Mutating a minibinder against a Streptomyces ANTAR domain protein

The target is an ANTAR domain-containing protein from Streptomyces, possibly just one domain of it: MLSKNRGDGAGKEFSHALGSHASVERATGVLHAVHGMSPAAGFEVLREVAQHTGLTLHSVAESVMAWALGGPLPEMVDQELNAAVRRRMPGDGTQQPG

The starting design is an 89-residue minibinder: SSSSDLSVEELKELIEEAKEVVREVEKSDASPEMIEAARVLQEIAAKLNDALKKNGGNYSEADRYYMNSLADDIIEIIRLLRRELKKLA

Computed backbone of the complex, before any changes:
């Protein structure tokens, strides 16, 4: 087995930067699929939730992705996400089947 | 750092810088991690370019935040790639 050089840190930095981007992109895709939001509008929702909860944008995106895969949203994220989405959805036409 | 102050011209320059860095990685003895980062960099630059072409340059505030978020990702990945390219030189 070859010993690892101290360069392992660079691989982790790449993985983190790429993962952070991918998480945000996938989370905006979930908001598009569920709420019909454009990428820009979905990004704004994630940013607002991060701002109001004190979480990073990456952490919020990860929570949305975990939720899309069947997990629960943390209570604080759930409340702020619903509020942010409601502020951006047309108030009358797109949400009332019933 | 926030890139909310980047002009359209600066965003276009950033796209060109991303393309240059991708070419430099392709010419190097890049690690698998660097190659993957360059591939993702190229994808993000393409998304930023597409966003810049939207509606003939009429950008909402949401569009600008989105483009600045893509720019932030590009800047960080370029920083990492250039640092590693320097080690290979």
């Amino acid at each position: 087995m070859l010993s690892k050089n101290r360069g392992d840190g660079a691989g982790k930095e790449f993985s983190h930067a790429l993962g952070s981007h991918a998480s945000v992109e996938r989370a905006t895709g979930v908001l598009h699929a569920v709420h019909g939001m454009s990428p820009a509008a979905g990004f704004e929702v994630l940013r607002e939730v991060a701002q109001h909860t004190g979480l990073t944008l990456h952490s919020v995106a990860e929570s949305v992705m975990a939720w899309a895969l069947g997990g629960p949203l943390p209570e604080m994220v759930d409340q702020e996400l619903n509020a942010a989405v409601r502020r951006r959805m047309p108030g009358d036409g797109t949400q009332q089947p019933g | 750092s926030s890139s909310s102050d980047l002009s359209v011209e600066e965003l276009k320059e950033l796209i060109e810088e991303a393309k240059e860095v991708v070419r430099e990685v392709e010419k190097s003895d890049a690690s698998p991690e660097m190659i993957e980062a360059a591939r993702v960099l190229q994808e993000i630059a393409a998304k930023l370019n597409d966003a810049l072409k939207k509606n003939g340059g009429n950008y909402s505030e949401a569009d600008r935040y989105y483009m600045n978020s893509l720019a932030d990702d590009i800047i960080e990945i370029i920083r990492l790639l250039r640092r590693e390219l320097k080690k290979l030189a």

The site on the target is helical. One stretch runs from Ala10 through Glu13, Phe14 and Leu18 to His21 and Glu25, and a second patch includes Pro39, Ala40, Phe43, Glu44 and Arg47. The binder meets them with its second and third helices. All structures and binding outcomes here come from computation, with no experimental measurement behind them.

Each trial makes one mutation in the binder and is compared with the reference, meaning the best design so far. At the outset that is the starting design.

Trial 1 is Asp73→Thr, and predicted affinity decreases. Asp73, on helix 3, lies against the target's His21 and hydrogen bonds to it. Threonine keeps the contact but loses the hydrogen bond, probably because its hydroxyl is a poor substitute for the carboxylate. A new hydrogen bond from the binder's Tyr65 to the target's Arg47 does not make up the difference.

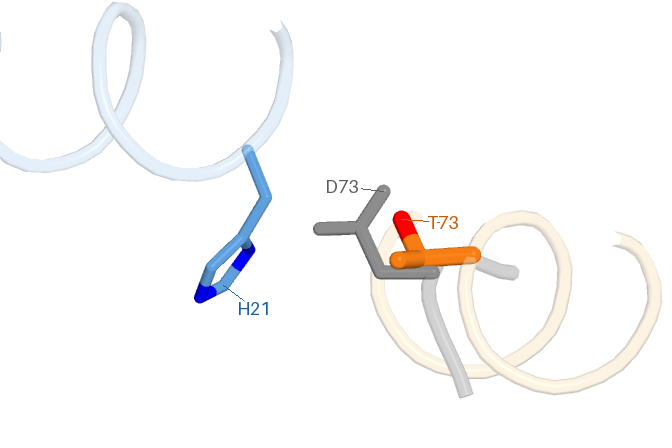
Asp73→Thr beside the target's His21, with the old side chain in gray, the new one in orange and target residues in blue. In every panel, a dashed line is a polar contact in that particular model; only those that persist from model to model count as bonds in the text.

In trial 2, Ala37→Val gives a far poorer predicted binder. Ala37 on helix 2 nestles against the target's Phe14 and Leu18, whereas the valine variant cannot be placed on the target with confidence. Both side chains are hydrophobic, so the likely problem is shape: a branched residue may not fit where a single methyl group sits.

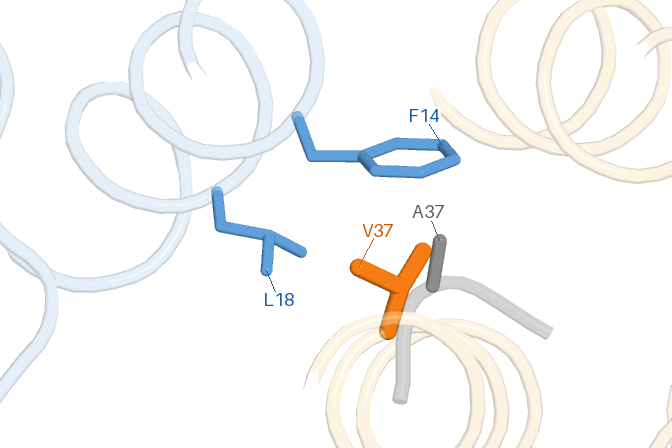
Ala37→Val with the target's Phe14 and Leu18.

Trial 3, Ile44→Trp, is predicted to weaken binding severely. The isoleucine, further along helix 2, rests on the target's His21. Tryptophan can stack well with histidine, but no reliable complex emerges here, which suggests the indole is too bulky for the space.

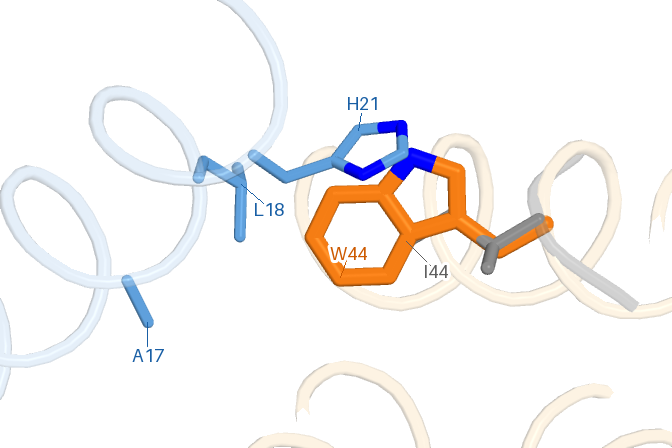
Ile44→Trp, overlaid on the reference pose, near the target's Ala17, Leu18 and His21.

With Ala62→Lys in trial 4, predicted affinity is lower. Ala62 on helix 3 touches the target's Ala40 and Glu44. Lysine might seem a natural partner for that glutamate, yet it only leans on it, without a salt bridge. It also gives up the Ala40 contact and brings its positive charge near the target's Arg88, and either could contribute to the decline.

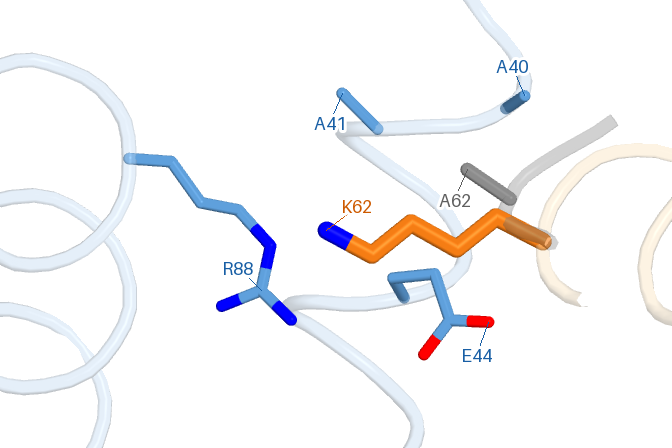
Ala62→Lys among the target's Ala40, Ala41, Glu44 and Arg88.

Trial 5 makes Lys47→Ile, and predicted affinity drops sharply. Lys47 on helix 2 lies along the target's Glu25 and forms a salt bridge with it. Isoleucine is shorter and uncharged, and the variant has no well-defined binding mode. Losing the charge pair is the simplest explanation.

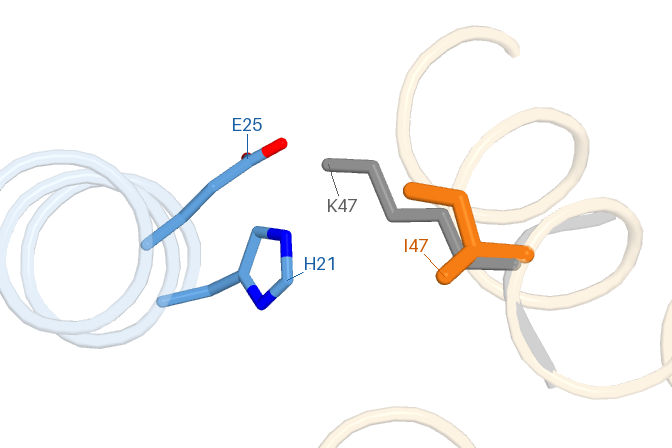
Lys47→Ile, superimposed on the reference pose, with the target's His21 and Glu25.

Glu36→Lys, in trial 6, is predicted to diminish binding. The helix 2 glutamate only grazes the target's Leu18, while lysine makes fuller contact with it. That gain does not explain the result. The charge reversal may matter, but no specific repulsion shows up.

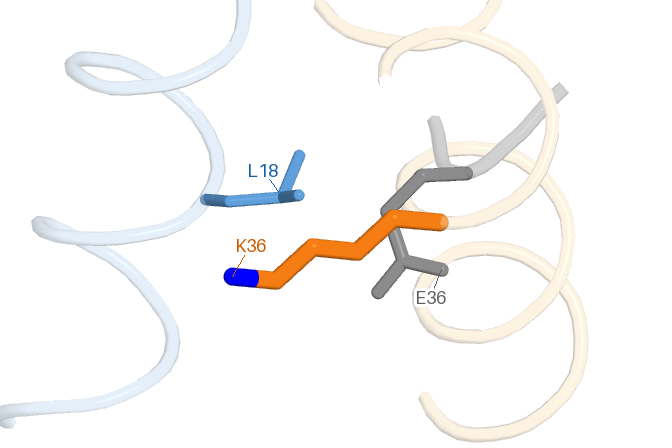
Glu36→Lys next to the target's Leu18.

For trial 7 the mutation is Leu80→Glu, and predicted affinity is much lower. Leu80 on helix 3 covers parts of the target's Glu13 and Phe14; with glutamate there, the modelled complex becomes uncertain. The swap plausibly costs twice, taking hydrophobic surface away from the phenyl ring and putting a negative charge beside an acidic residue.

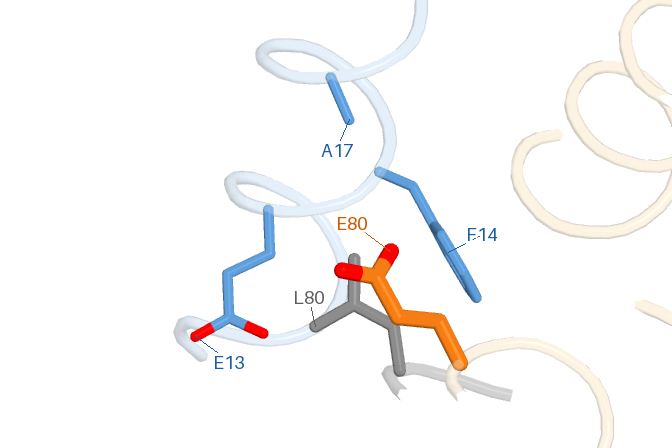
Leu80→Glu with the target's Glu13, Phe14 and Ala17.

Trial 8, Glu84→Arg, produces a much poorer predicted binder. Glu84, near the end of helix 3, sits against the target's Ala10 and Phe14, and the arginine variant finds no convincing placement. Neither of those partners is charged, so the contacts leave open whether the added length or the reversed charge is responsible.

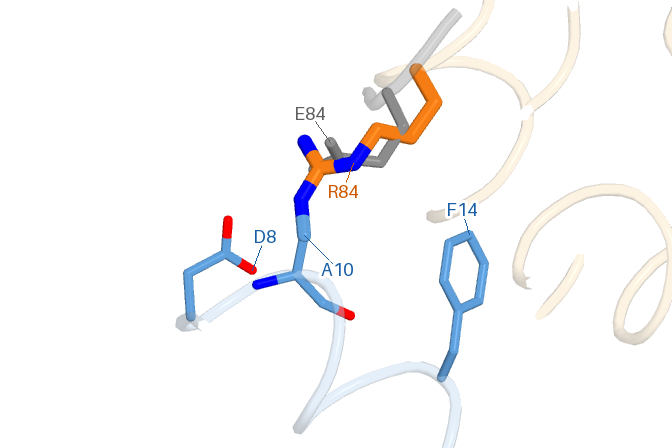
Glu84→Arg near the target's Asp8, Ala10 and Phe14.

In trial 9, Leu70→Glu lowers predicted affinity. Leu70 on helix 3 only brushes the target's His21, but a glutamate here comes close to the target's Glu25. The binder's Lys47 also stops lying against Glu25, and its Tyr66 comes away from the target's Pro39 and Ala40. Repulsion between the acids may be shifting the interface, so even a position with little direct contact can disturb its neighbors.

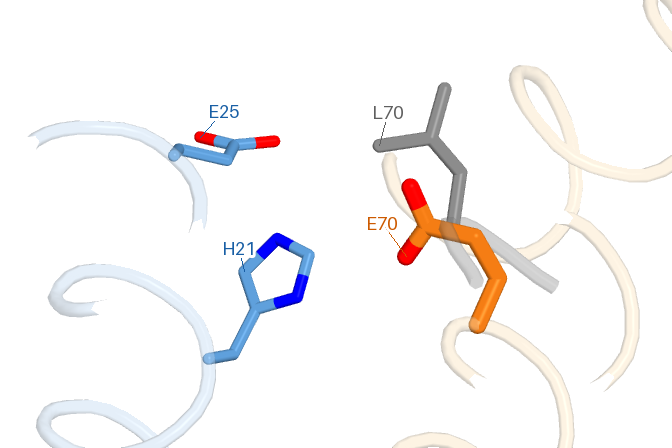
Leu70→Glu with the target's His21 and Glu25.

Trial 10 is Glu76→Pro, which is predicted to weaken binding greatly. Glu76 makes only glancing contact with the target's Ala17, yet the proline variant cannot be modelled dependably in the site. The backbone is the likely cause. Proline lacks the amide hydrogen that a helix needs, and it could kink helix 3, which carries much of the interface.

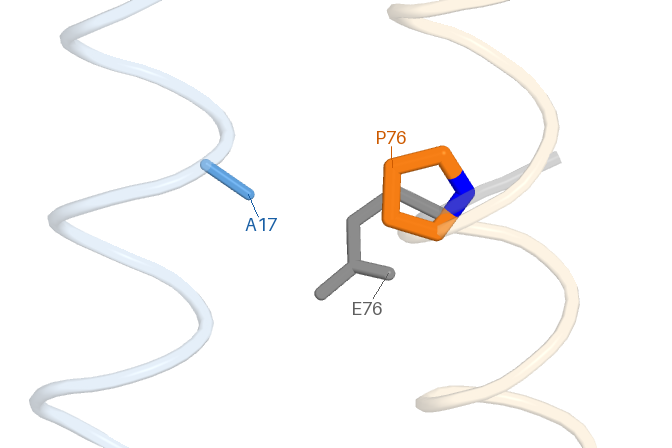
Ser-free substitution Glu76→Pro, placed on the reference pose, beside the target's Ala17.

With Ser69→Gly in trial 11, predicted affinity falls. Ser69 on helix 3 contacts the target's Phe43, and glycine hardly reaches it. Removing the side chain probably leaves the ring less covered, and glycine's flexibility may also loosen the helix.

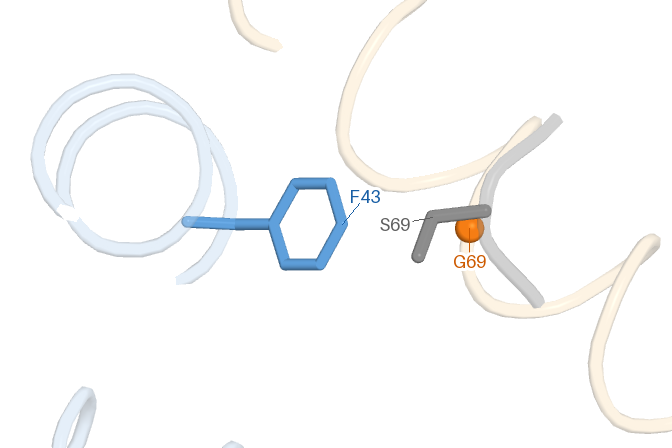
Ser69→Gly facing the target's Phe43.

Trial 12, Leu81→Ala, causes a large decrease in predicted affinity. Leu81 on helix 3 is one of the side chains gathered around the target's Phe14, and shortening it leaves no trustworthy bound arrangement. Alanine suits helices well, so the loss more likely reflects missing hydrophobic bulk. Together with Ala37→Val, this suggests that the pocket for Phe14 is sensitive to both overfilling and hollowing out.

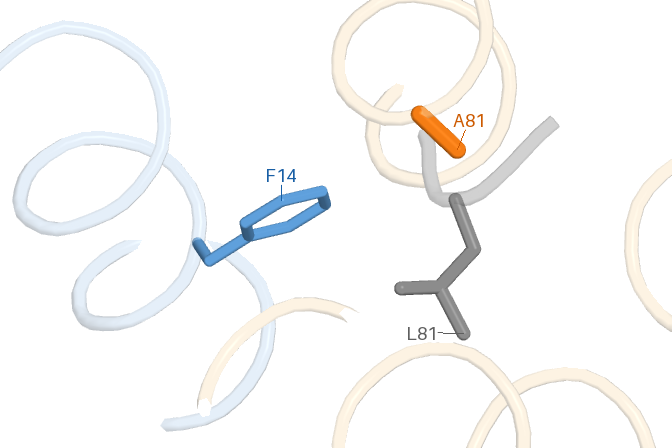
Leu81→Ala with the target's Phe14.

In trial 13, Glu84→Lys makes a far poorer predicted binder. As with arginine, the glutamate's contacts with the target's Ala10 and Phe14 give way to an ill-defined complex. The shared outcome points to a position that dislikes long, positive side chains, though it still does not separate charge from size.

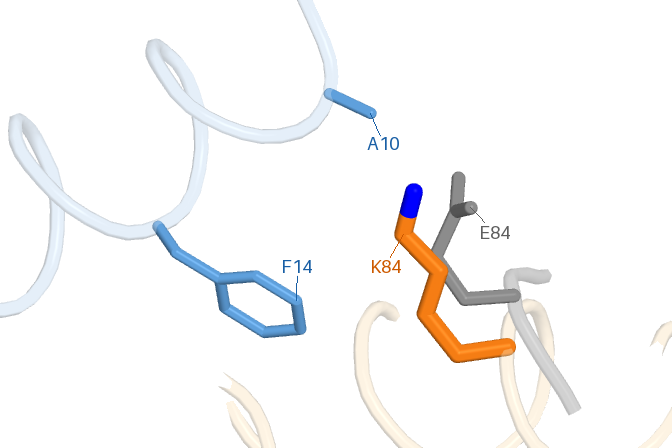
Glu84→Lys with the target's Ala10 and Phe14.

Trial 14 is Tyr65→His, and predicted affinity increases substantially. Tyr65 on helix 3 lies against the target's Phe43, Glu44 and Arg47. Histidine keeps all of those contacts and adds hydrogen bonds to Glu44 and Arg47. Its compact ring can both donate and accept a hydrogen bond, which likely suits a spot where an acid and a base sit together. The binder's Tyr66 also gains a hydrogen bond to the target's Glu25. This variant becomes the reference.

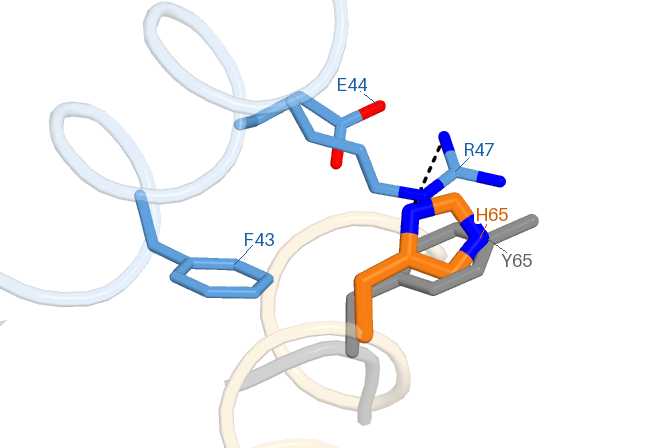
Tyr65→His among the target's Phe43, Glu44 and Arg47.

Trial 15 adds Ser69→Trp to the His65 design and is predicted to boost binding. Serine contacts just the target's Phe43, while tryptophan spreads across His21, Val24 and Glu25 as well, spanning both parts of the site. The hydrogen bond from the binder's Tyr66 to Glu25 disappears, but the broader contact apparently outweighs it. Glycine, serine and tryptophan tell a consistent story: this position seems to face a space worth filling. The reference now carries His65 and Trp69.

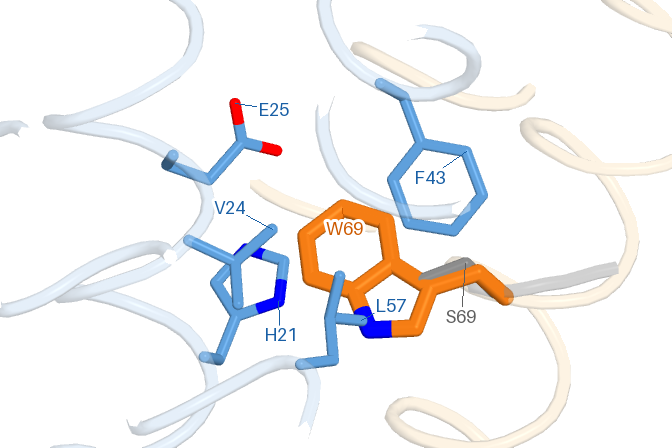
Ser69→Trp with the target's His21, Val24, Glu25, Phe43 and Leu57.

With Tyr66→Glu in trial 16, predicted affinity is far lower. In the reference, this helix 3 tyrosine rests on the target's Pro39, Ala40 and Phe43, whereas the glutamate variant settles into no clear position. Those partners are nonpolar, so a flat aromatic ring presumably serves them much better than a carboxylate that prefers water.

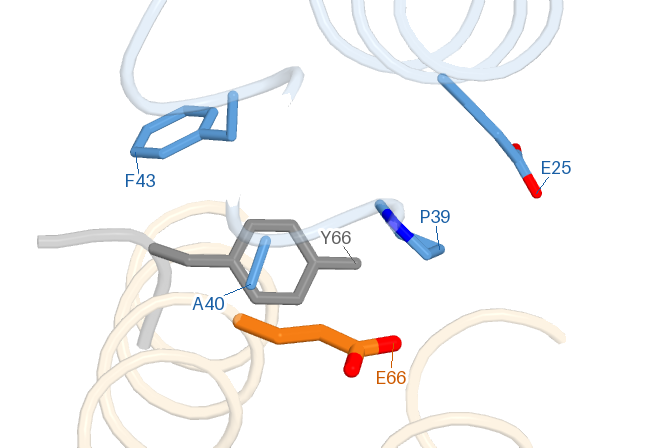
Tyr66→Glu near the target's Glu25, Pro39, Ala40 and Phe43.

Trial 17, Ser31→Pro, leaves predicted affinity essentially unchanged. Position 31 lies in a binder loop, and neither residue has a lasting contact with the target. The binder's nearby Glu33 picks up a contact with the target's Phe14, to no evident benefit. A loop probably accommodates proline more easily than the middle of helix 3 does. The reference keeps Ser31.

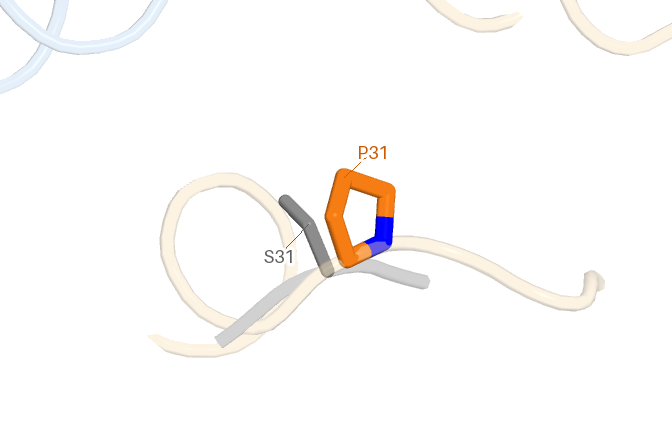
Ser31→Pro, with no target residue close enough to be drawn.

The best design overall is the starting sequence with Tyr65→His and Ser69→Trp. It is a far better predicted binder than the start, and its interface is modelled with confidence: SSSSDLSVEELKELIEEAKEVVREVEKSDASPEMIEAARVLQEIAAKLNDALKKNGGNYSEADRHYMNWLADDIIEIIRLLRRELKKLA

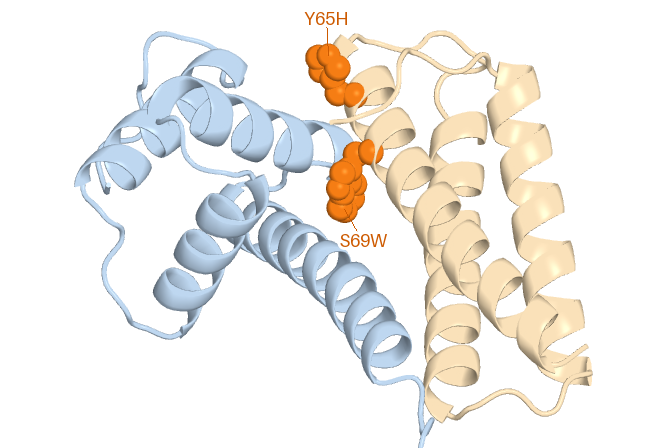
The whole final complex, with the target in pale blue, the binder in pale orange and the side chains that differ from the start as orange spheres.

For this target, the predictions favor a closely fitted hydrophobic surface around its Phe14 and Leu18. On the binder, that means a small alanine at 37 and leucines at 80 and 81. Met34, Val40 and Ile77 complete the surface and Arg83 pairs with the target's Glu13, although none of these is varied here. Around the target's His21 and Glu25, the predictions favor a medium-sized hydrophobic residue at binder position 44, aspartate's hydrogen bond at 73 and lysine's salt bridge at 47.

The predicted gains come near the target's Phe43. There the binder does best with histidine at 65, hydrogen bonding to the target's Glu44 and Arg47, and a large aromatic at 69 reaching across to His21 and Val24. The tyrosine at 66 is worth keeping over the nonpolar patch beside them.

On the binder, the predictions argue against extra bulk at 37 or 44, shrinking 69 or 81, glutamate at 66, 70 or 80, positive side chains at 36, 62 or 84, and proline within helix 3.